# Mutating a nanobody against a DUF3194 protein

The target is a DUF3194 domain-containing protein from a Candidatus Verstraetearchaeota archaeon, and the sequence used may be just one domain of it. The site combines an exposed β-strand edge with the face of a neighbouring helix, where hydrophobic and charged side chains mix.

Target sequence: MSLGQETVRQICEEAEKAARKFIFSKVKKRYIRNLIVEVLAEQSEEQGLQFTVSIELDVHPIFRGEIKKLVDEATNVALKVIDNNMKVLKHEEKASQRT

Starting nanobody: QVQLVESGGGLVQAGGSLRLSCAASGRTFSISLMGWFRQAQGKEREFVATIILEYNIAYYTNSVKGRFTISRDDATNTVYLQMNSLKPEDTAIYYCAALEEADWLLFLAGEGIDYWGQGTQVTVSS

Predicted structure:
């Protein structure tokens, strides 16, 4: 599968935004000490296009929720955004290859 | 029915590298997620890395990010774990796992895994 750099960048940004929005829906910003949401794409000759998702969340101890579960759920949100975008693009690529 | 066979484990000094392989055989077309778990002696099995096979989407546990890389070879139905900058705390039995349903949360929890390999020992000496 071959994708332009701008399309890949947009997918990464959309996934990051979705994960960040999810975290803010669960934790008030004043309780967040540090939040890093990073979705990266890497192109290599061996592996082609690979996406990676990284989320770090540090919150004030007064927040009583399970941080690991929240990070896992936010990661799932990011992964679903990537998955949905890739399903659409893969379908379009197959259609164009039939001619 | 799918069978998973790990290889590539062994003894290595800290700072060294190893590459684990997990060869899948049988009805492999039904597999959506593959990945790796590890279990150190006296500890619970923990998630290490996973890849969604169709789109090459990877996710890693925090302690291995930047050091381990998961990859695939569709022609041989094999998934690899390239482990660099190894530390003594990476010592464990490494298990390959596969899930037919594309359910990331289920995979990360290690619950409802459809297929497990037999494990391969990785020992990192100081």
């Amino acid at each position: 599968m071959s994708l332009g750099q701008e399309t890949v960048r947009q997918i990464c940004e959309e996934a990051e935004k979705a994960a960040r929005k999810f975290i803010f829906s669960k934790v008030k910003k004043r309780y967040i000490r540090n939040l890093i949401v990073e979705v990266l794409a890497e192109q290599s000759e061996e592996q082609g296009l690979q996406f990676t998702v990284s989320i770090e969340l540090d919150v004030h101890p007064i927040f009583r929720g399970e941080i690991k579960k929240l990070v896992d759920e936010a990661t799932n949100v990011a992964l679903k955004v990537i998955d949905n975008n890739m399903k659409v693009l893969k379908h379009e690529e197959k259609a164009s290859q039939r001619t | 029915q799918v069978q998973l066979v790990e290889s590539g484990g062994g003894l290595v000094q800290a700072g060294g590298s190893l590459r684990l392989s997990c060869a899948a055989s049988g009805r492999t077309f039904s597999i959506s997620l593959m990945g790796w778990f590890r279990q150190a002696q006296g500890k619970e099995r923990e998630f290490v890395a996973t890849i969604i096979l169709e789109y090459n989407i990877a996710y890693y546990t925090n302690s291995v990010k930047g050091r381990f890389t998961i990859s695939r070879d569709d022609a041989t139905n094999t998934v690899y774990l390239q482990m660099n900058s190894l530390k003594p705390e990476d010592t464990a039995i490494y298990y390959c796992a596969a899930l037919e349903e594309a359910d990331w949360l289920l995979f990360l929890a290690g619950e409802g895994i459809d297929y497990w390999g037999q494990g391969t020992q990785v020992t990192v000496s100081s």

Residues are numbered sequentially along each chain, not by an antibody scheme. However believable they look, all structures and binding effects here are computed, not measured. Each step mutates the baseline, meaning the best design so far, and is compared with it.

## Step 1: A58L

What happens when leucine replaces CDR2's A58, which touches target Q50 and pairs backbones with target F51?

The prediction is essentially unchanged, and the baseline stays. L58 keeps those contacts and adds a backbone hydrogen bond to target V53, but binder N56, I70 and S71 lose contacts with target L49, Q50 and Q47, respectively. The changes may cancel out.

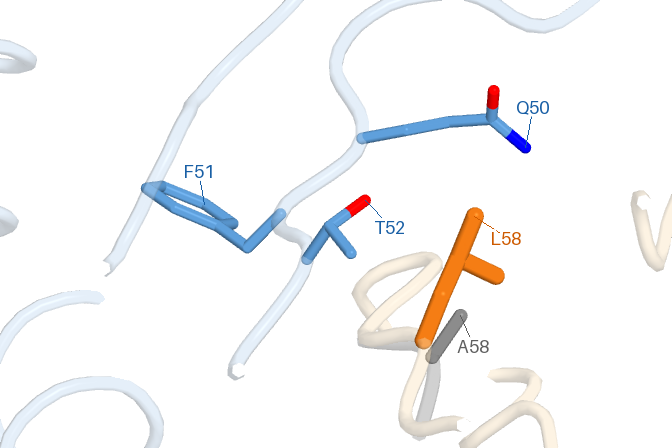
A58L beside target Q50, F51 and T52, with the old side chain gray, the new one orange and target residues blue. Only one of the repeated predictions is pictured each time, with dashes for its possible hydrogen bonds; the text follows the consensus of the predictions, so the two can differ.

## Step 2: I57L

CDR2's I57 rests against target F51 and I82. How does its isomer leucine compare?

It underperforms in silico, and no reliable binding arrangement emerges. Isoleucine branches closer to the backbone and favors strand conformations, which may matter beside the target's strand.

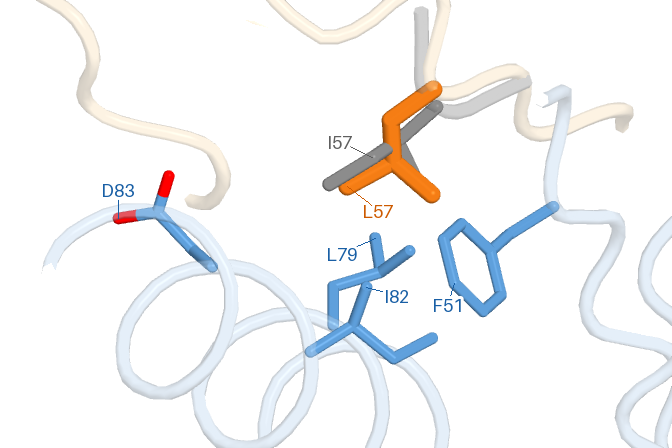
I57L with target F51, L79, I82 and D83.

## Step 3: I31D

CDR1's I31 has no consistent contact with the target. What does aspartate do here?

The result is a predicted loss, and the model cannot place the nanobody with confidence. Contacts do not explain this, though a new charge could disturb the binder's own loops.

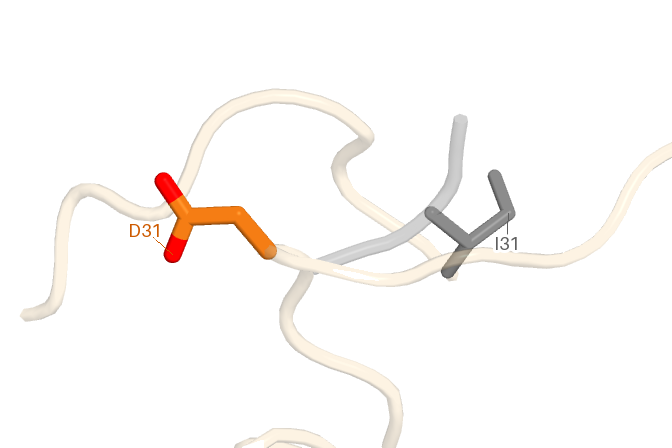
I31D laid onto the earlier design's pose, with no target residue near enough to draw.

## Step 4: L105V

CDR3's L105 lies against D72 and N76 on the target helix. What follows from shortening it to valine?

The variant underperforms in silico, and its position on the target is uncertain. Valine may be too short to reach the helix.

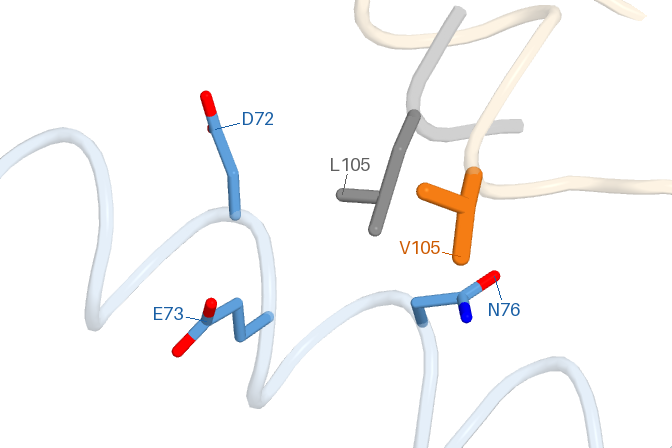
L105V with target D72, E73 and N76.

## Step 5: Y59G

CDR2's Y59 covers target V53 and T75. What if glycine removes its side chain altogether?

The computed outcome is about level, so the baseline keeps tyrosine. G59 only grazes target V53, and binder Y55 loses target K90. However, binder I52 and I57 now meet target L79, and binder A58 pairs with the target V53 backbone. Small readjustments seem to compensate for the ring.

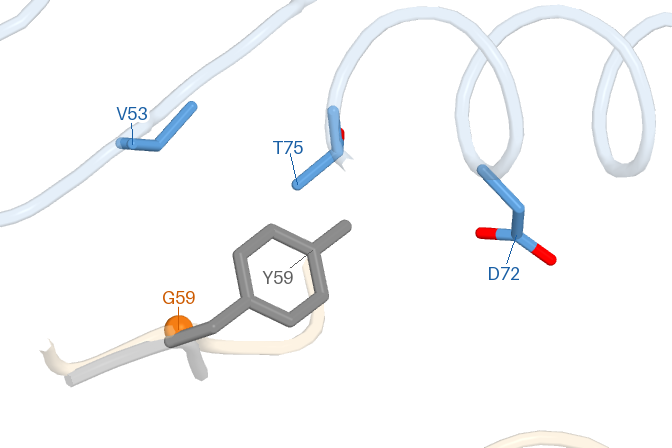
Y59G with target V53, D72 and T75.

## Step 6: L105M

How does methionine fare in place of binder L105, against target D72 and N76?

There is no clear predicted change, and leucine stays. M105 keeps target N76 and trades D72 for E73, while binder A58 gains the backbone bond to target V53. Taken with valine's result, this suggests that reach matters more than exact shape.

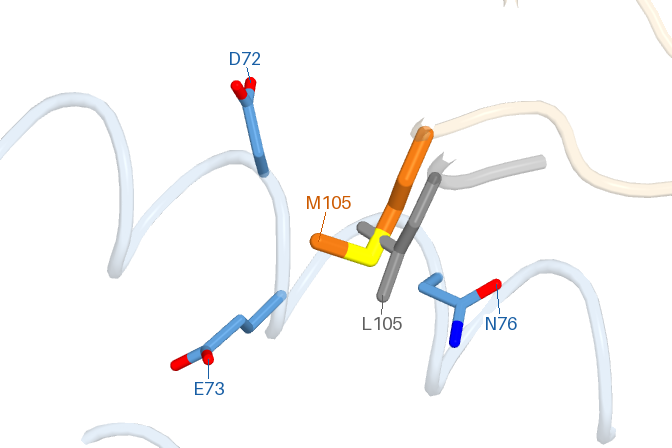
L105M with target D72, E73 and N76.

## Step 7: I52R

CDR2's I52 just brushes target D83. What does arginine make of this position?

It brings a large predicted gain and enters the baseline. R52 forms a salt bridge with target D83. Binder I57 also settles against that aspartate, and binder A58 bonds to the target V53 backbone. That backbone bond also appears in neutral steps, so the likelier cause is the long, positive side chain pairing with an acid that isoleucine cannot satisfy.

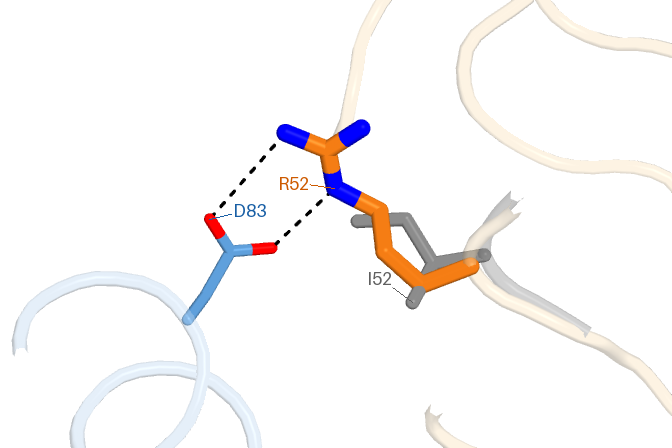
I52R with target D83.

## Step 8: Y59K

With R52 in place, binder Y59 still lies on target V53 and T75. How does lysine compare?

Lysine outperforms tyrosine in silico and is carried forward. K59 retains target T75 and hydrogen-bonds to the target V53 backbone. Elsewhere, binder K65 gains a salt bridge with target E38, and binder L105 reaches target E73. A flexible chain with a donor at its tip may suit this strand edge better than a ring.

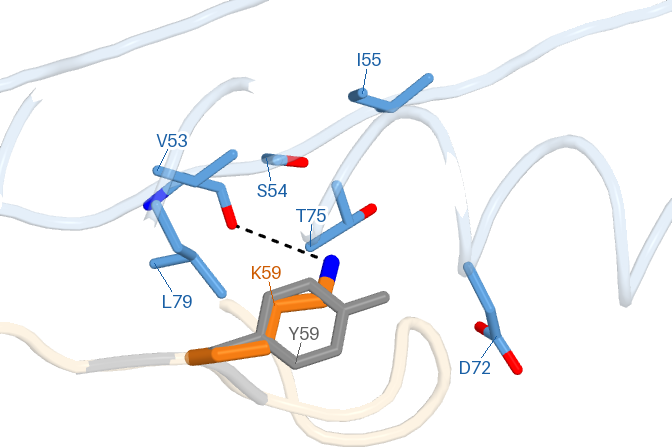
Y59K with target V53, S54, I55, D72, T75 and L79.

## Step 9: I57L

Binder I57 now contacts target F51, I82 and D83. What does leucine do in this setting?

The predicted loss is large. L57 keeps target F51 and I82 but swaps D83 for L79, and binder W104 gains a hydrogen bond to target D83. The contacts alone hardly explain the drop, but both leucine variants point to a preference for isoleucine's shape.

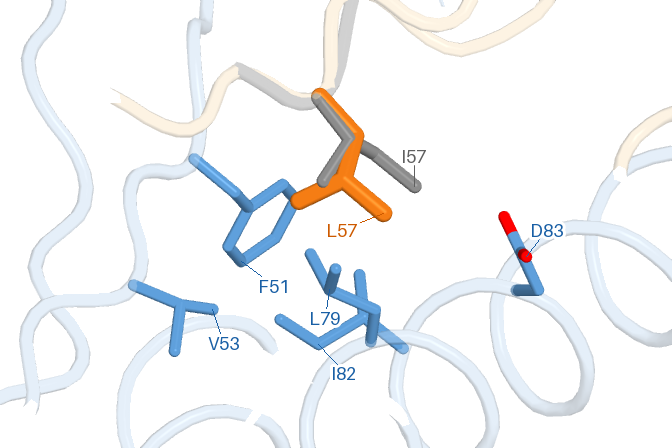
I57L with target F51, V53, L79, I82 and D83.

## Step 10: N56I

CDR2's N56 hydrogen-bonds to the backbones of target Q47 and L49, touches and bonds to target Q50, and pairs backbones with target F51. What does isoleucine change?

It underperforms by a wide margin in silico. I56 keeps the packing on target Q50 and the pairing with F51, but the other hydrogen bonds vanish. A nonpolar side chain probably leaves the target's polar groups without partners.

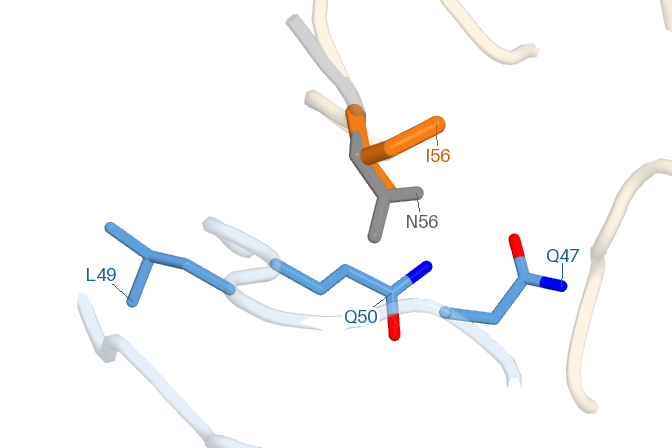
N56I with target Q47, L49 and Q50.

## Step 11: N56Y

How does tyrosine do in place of binder N56, among target Q47, L49, Q50 and F51?

A large predicted loss follows. Y56 retains only the same contacts as isoleucine. Its hydroxyl can hydrogen-bond, but probably sits too far out to replace asparagine's compact amide.

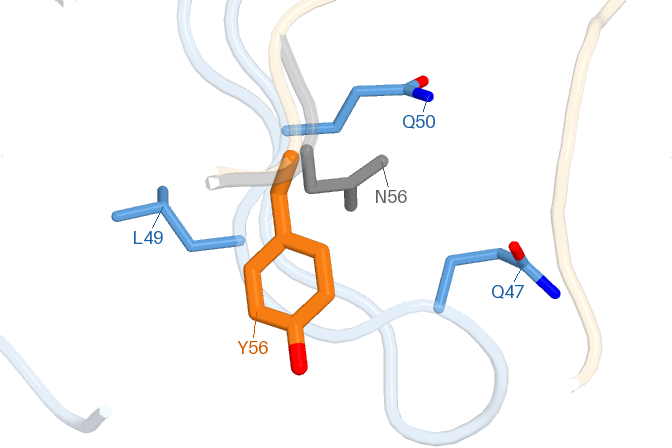
N56Y with target Q47, L49 and Q50.

## Step 12: E54Y

CDR2's E54 lies against target K90 and forms a salt bridge with it. What is the effect of tyrosine?

The variant underperforms in silico. Y54 makes only glancing contact with the target lysine, so the lost charge pairing is the likely cost.

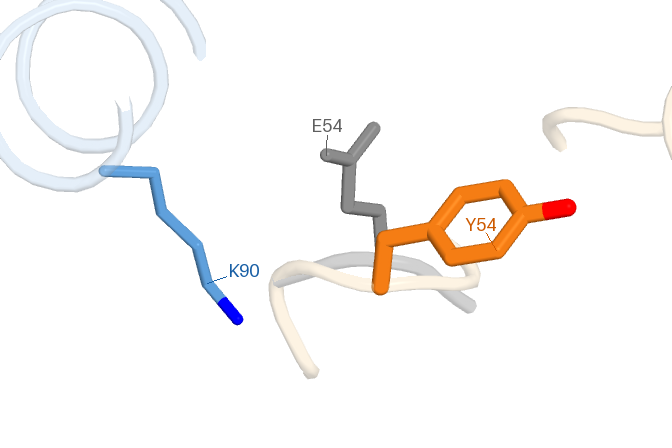
E54Y with target K90.

## Step 13: I51Y

CDR2's I51 makes only faint contact with target Q50. What comes of the larger tyrosine?

The mutation gives a predicted loss. Y51 is just as marginal a contact, so the interface offers no explanation. The ring may crowd the nanobody's own fold.

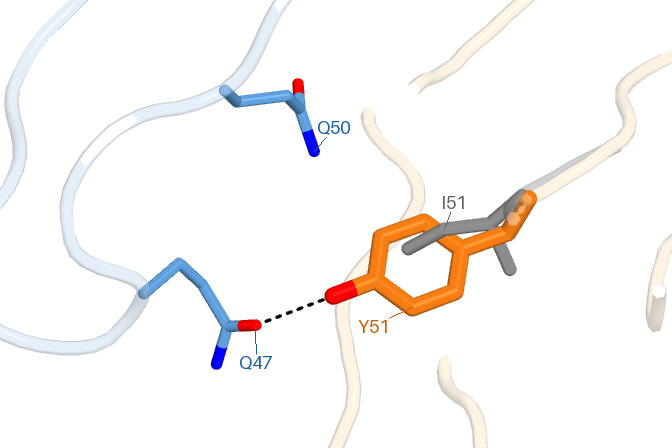
I51Y with target Q47 and Q50.

## Step 14: N56D

Binder N56 bonds to target Q47, L49, Q50 and F51. How does aspartate, similar in shape but charged, compare?

In silico it underperforms heavily. D56 keeps its contacts with target Q50 and F51 but loses the bonds to the Q47 and L49 backbones. Asparagine's side chain can donate hydrogen bonds to backbone carbonyls and charged aspartate's cannot, which probably explains the difference.

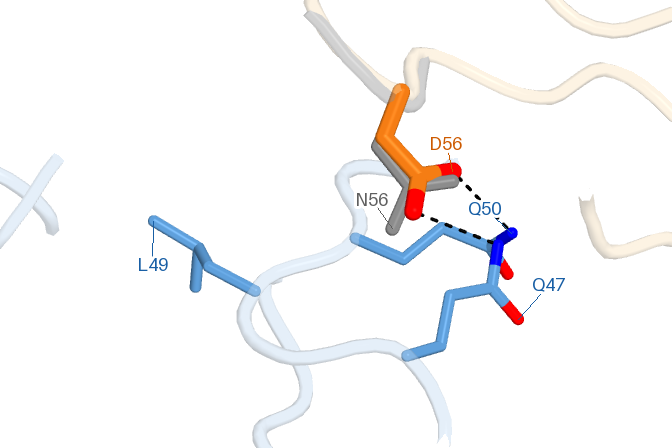
N56D with target Q47, L49 and Q50.

## Step 15: L108F

In the current baseline, CDR3's L108 only skims target D72 and T75. What happens with phenylalanine?

This yields a predicted gain, and F108 joins the baseline. The ring packs against both target residues, while binder W104 adds contacts with target K80 and D83. The broader side chain seems to fill a gap and seat CDR3 more fully on the helix.

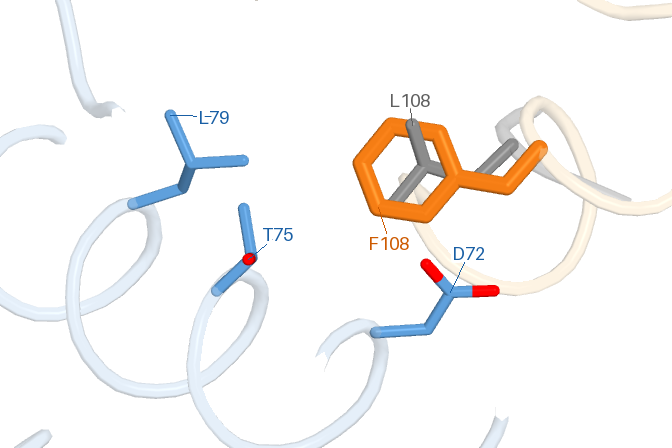
L108F with target D72, T75 and L79.

## Step 16: N56Y

With F108 present, binder N56 still bonds to target Q47, L49, Q50 and F51. How does tyrosine fare here?

It produces a large predicted loss. Y56 touches target Q47 and Q50 and keeps the F51 pairing, but lacks asparagine's other hydrogen bonds. Binder A58 also loses its bond to target V53, and binder Y60 leaves target T52. Extra packing apparently cannot replace the amide.

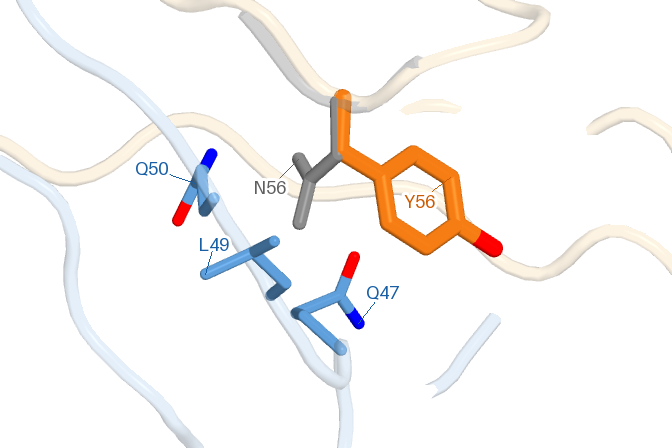
N56Y with target Q47, L49 and Q50.

## The resulting design

The best design carries I52R, Y59K and L108F. It far outperforms the starting nanobody in silico, and its interface is modelled with confidence.

Final sequence: QVQLVESGGGLVQAGGSLRLSCAASGRTFSISLMGWFRQAQGKEREFVATIRLEYNIAKYTNSVKGRFTISRDDATNTVYLQMNSLKPEDTAIYYCAALEEADWLLFFAGEGIDYWGQGTQVTVSS

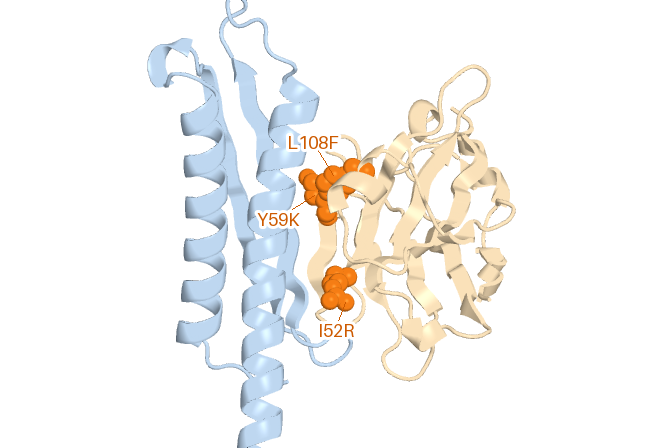
The final complex, with the target pale blue, the binder pale orange and the mutated side chains as orange spheres.

## What this target wants from a binder

Along the target's strand, the predictions favor backbone pairing through binder N56 and A58. Position 56 needs asparagine's small, hydrogen-donating amide, and 57 prefers isoleucine against target F51 and I82. Lysine is favored at binder 59, although in the final model it only packs on target T75. Framework K65 adds salt bridges to target E38 and E56.

On the helix, the largest predicted gain comes from arginine at binder 52, opposite target D83. Glutamate is preferred to tyrosine at binder 54, near target K90, though their final contact is a hydrogen bond involving backbone. CDR3 does best with leucine or methionine at 105 and phenylalanine at 108. Binder Y55 and W104 also cover the helix, but no step varies them.

The predictions argue most strongly against isoleucine, tyrosine or aspartate at binder 56 and leucine at 57. They also disfavor valine at 105, aspartate at 31 and tyrosine at 51, the last two despite little or no contact with the target.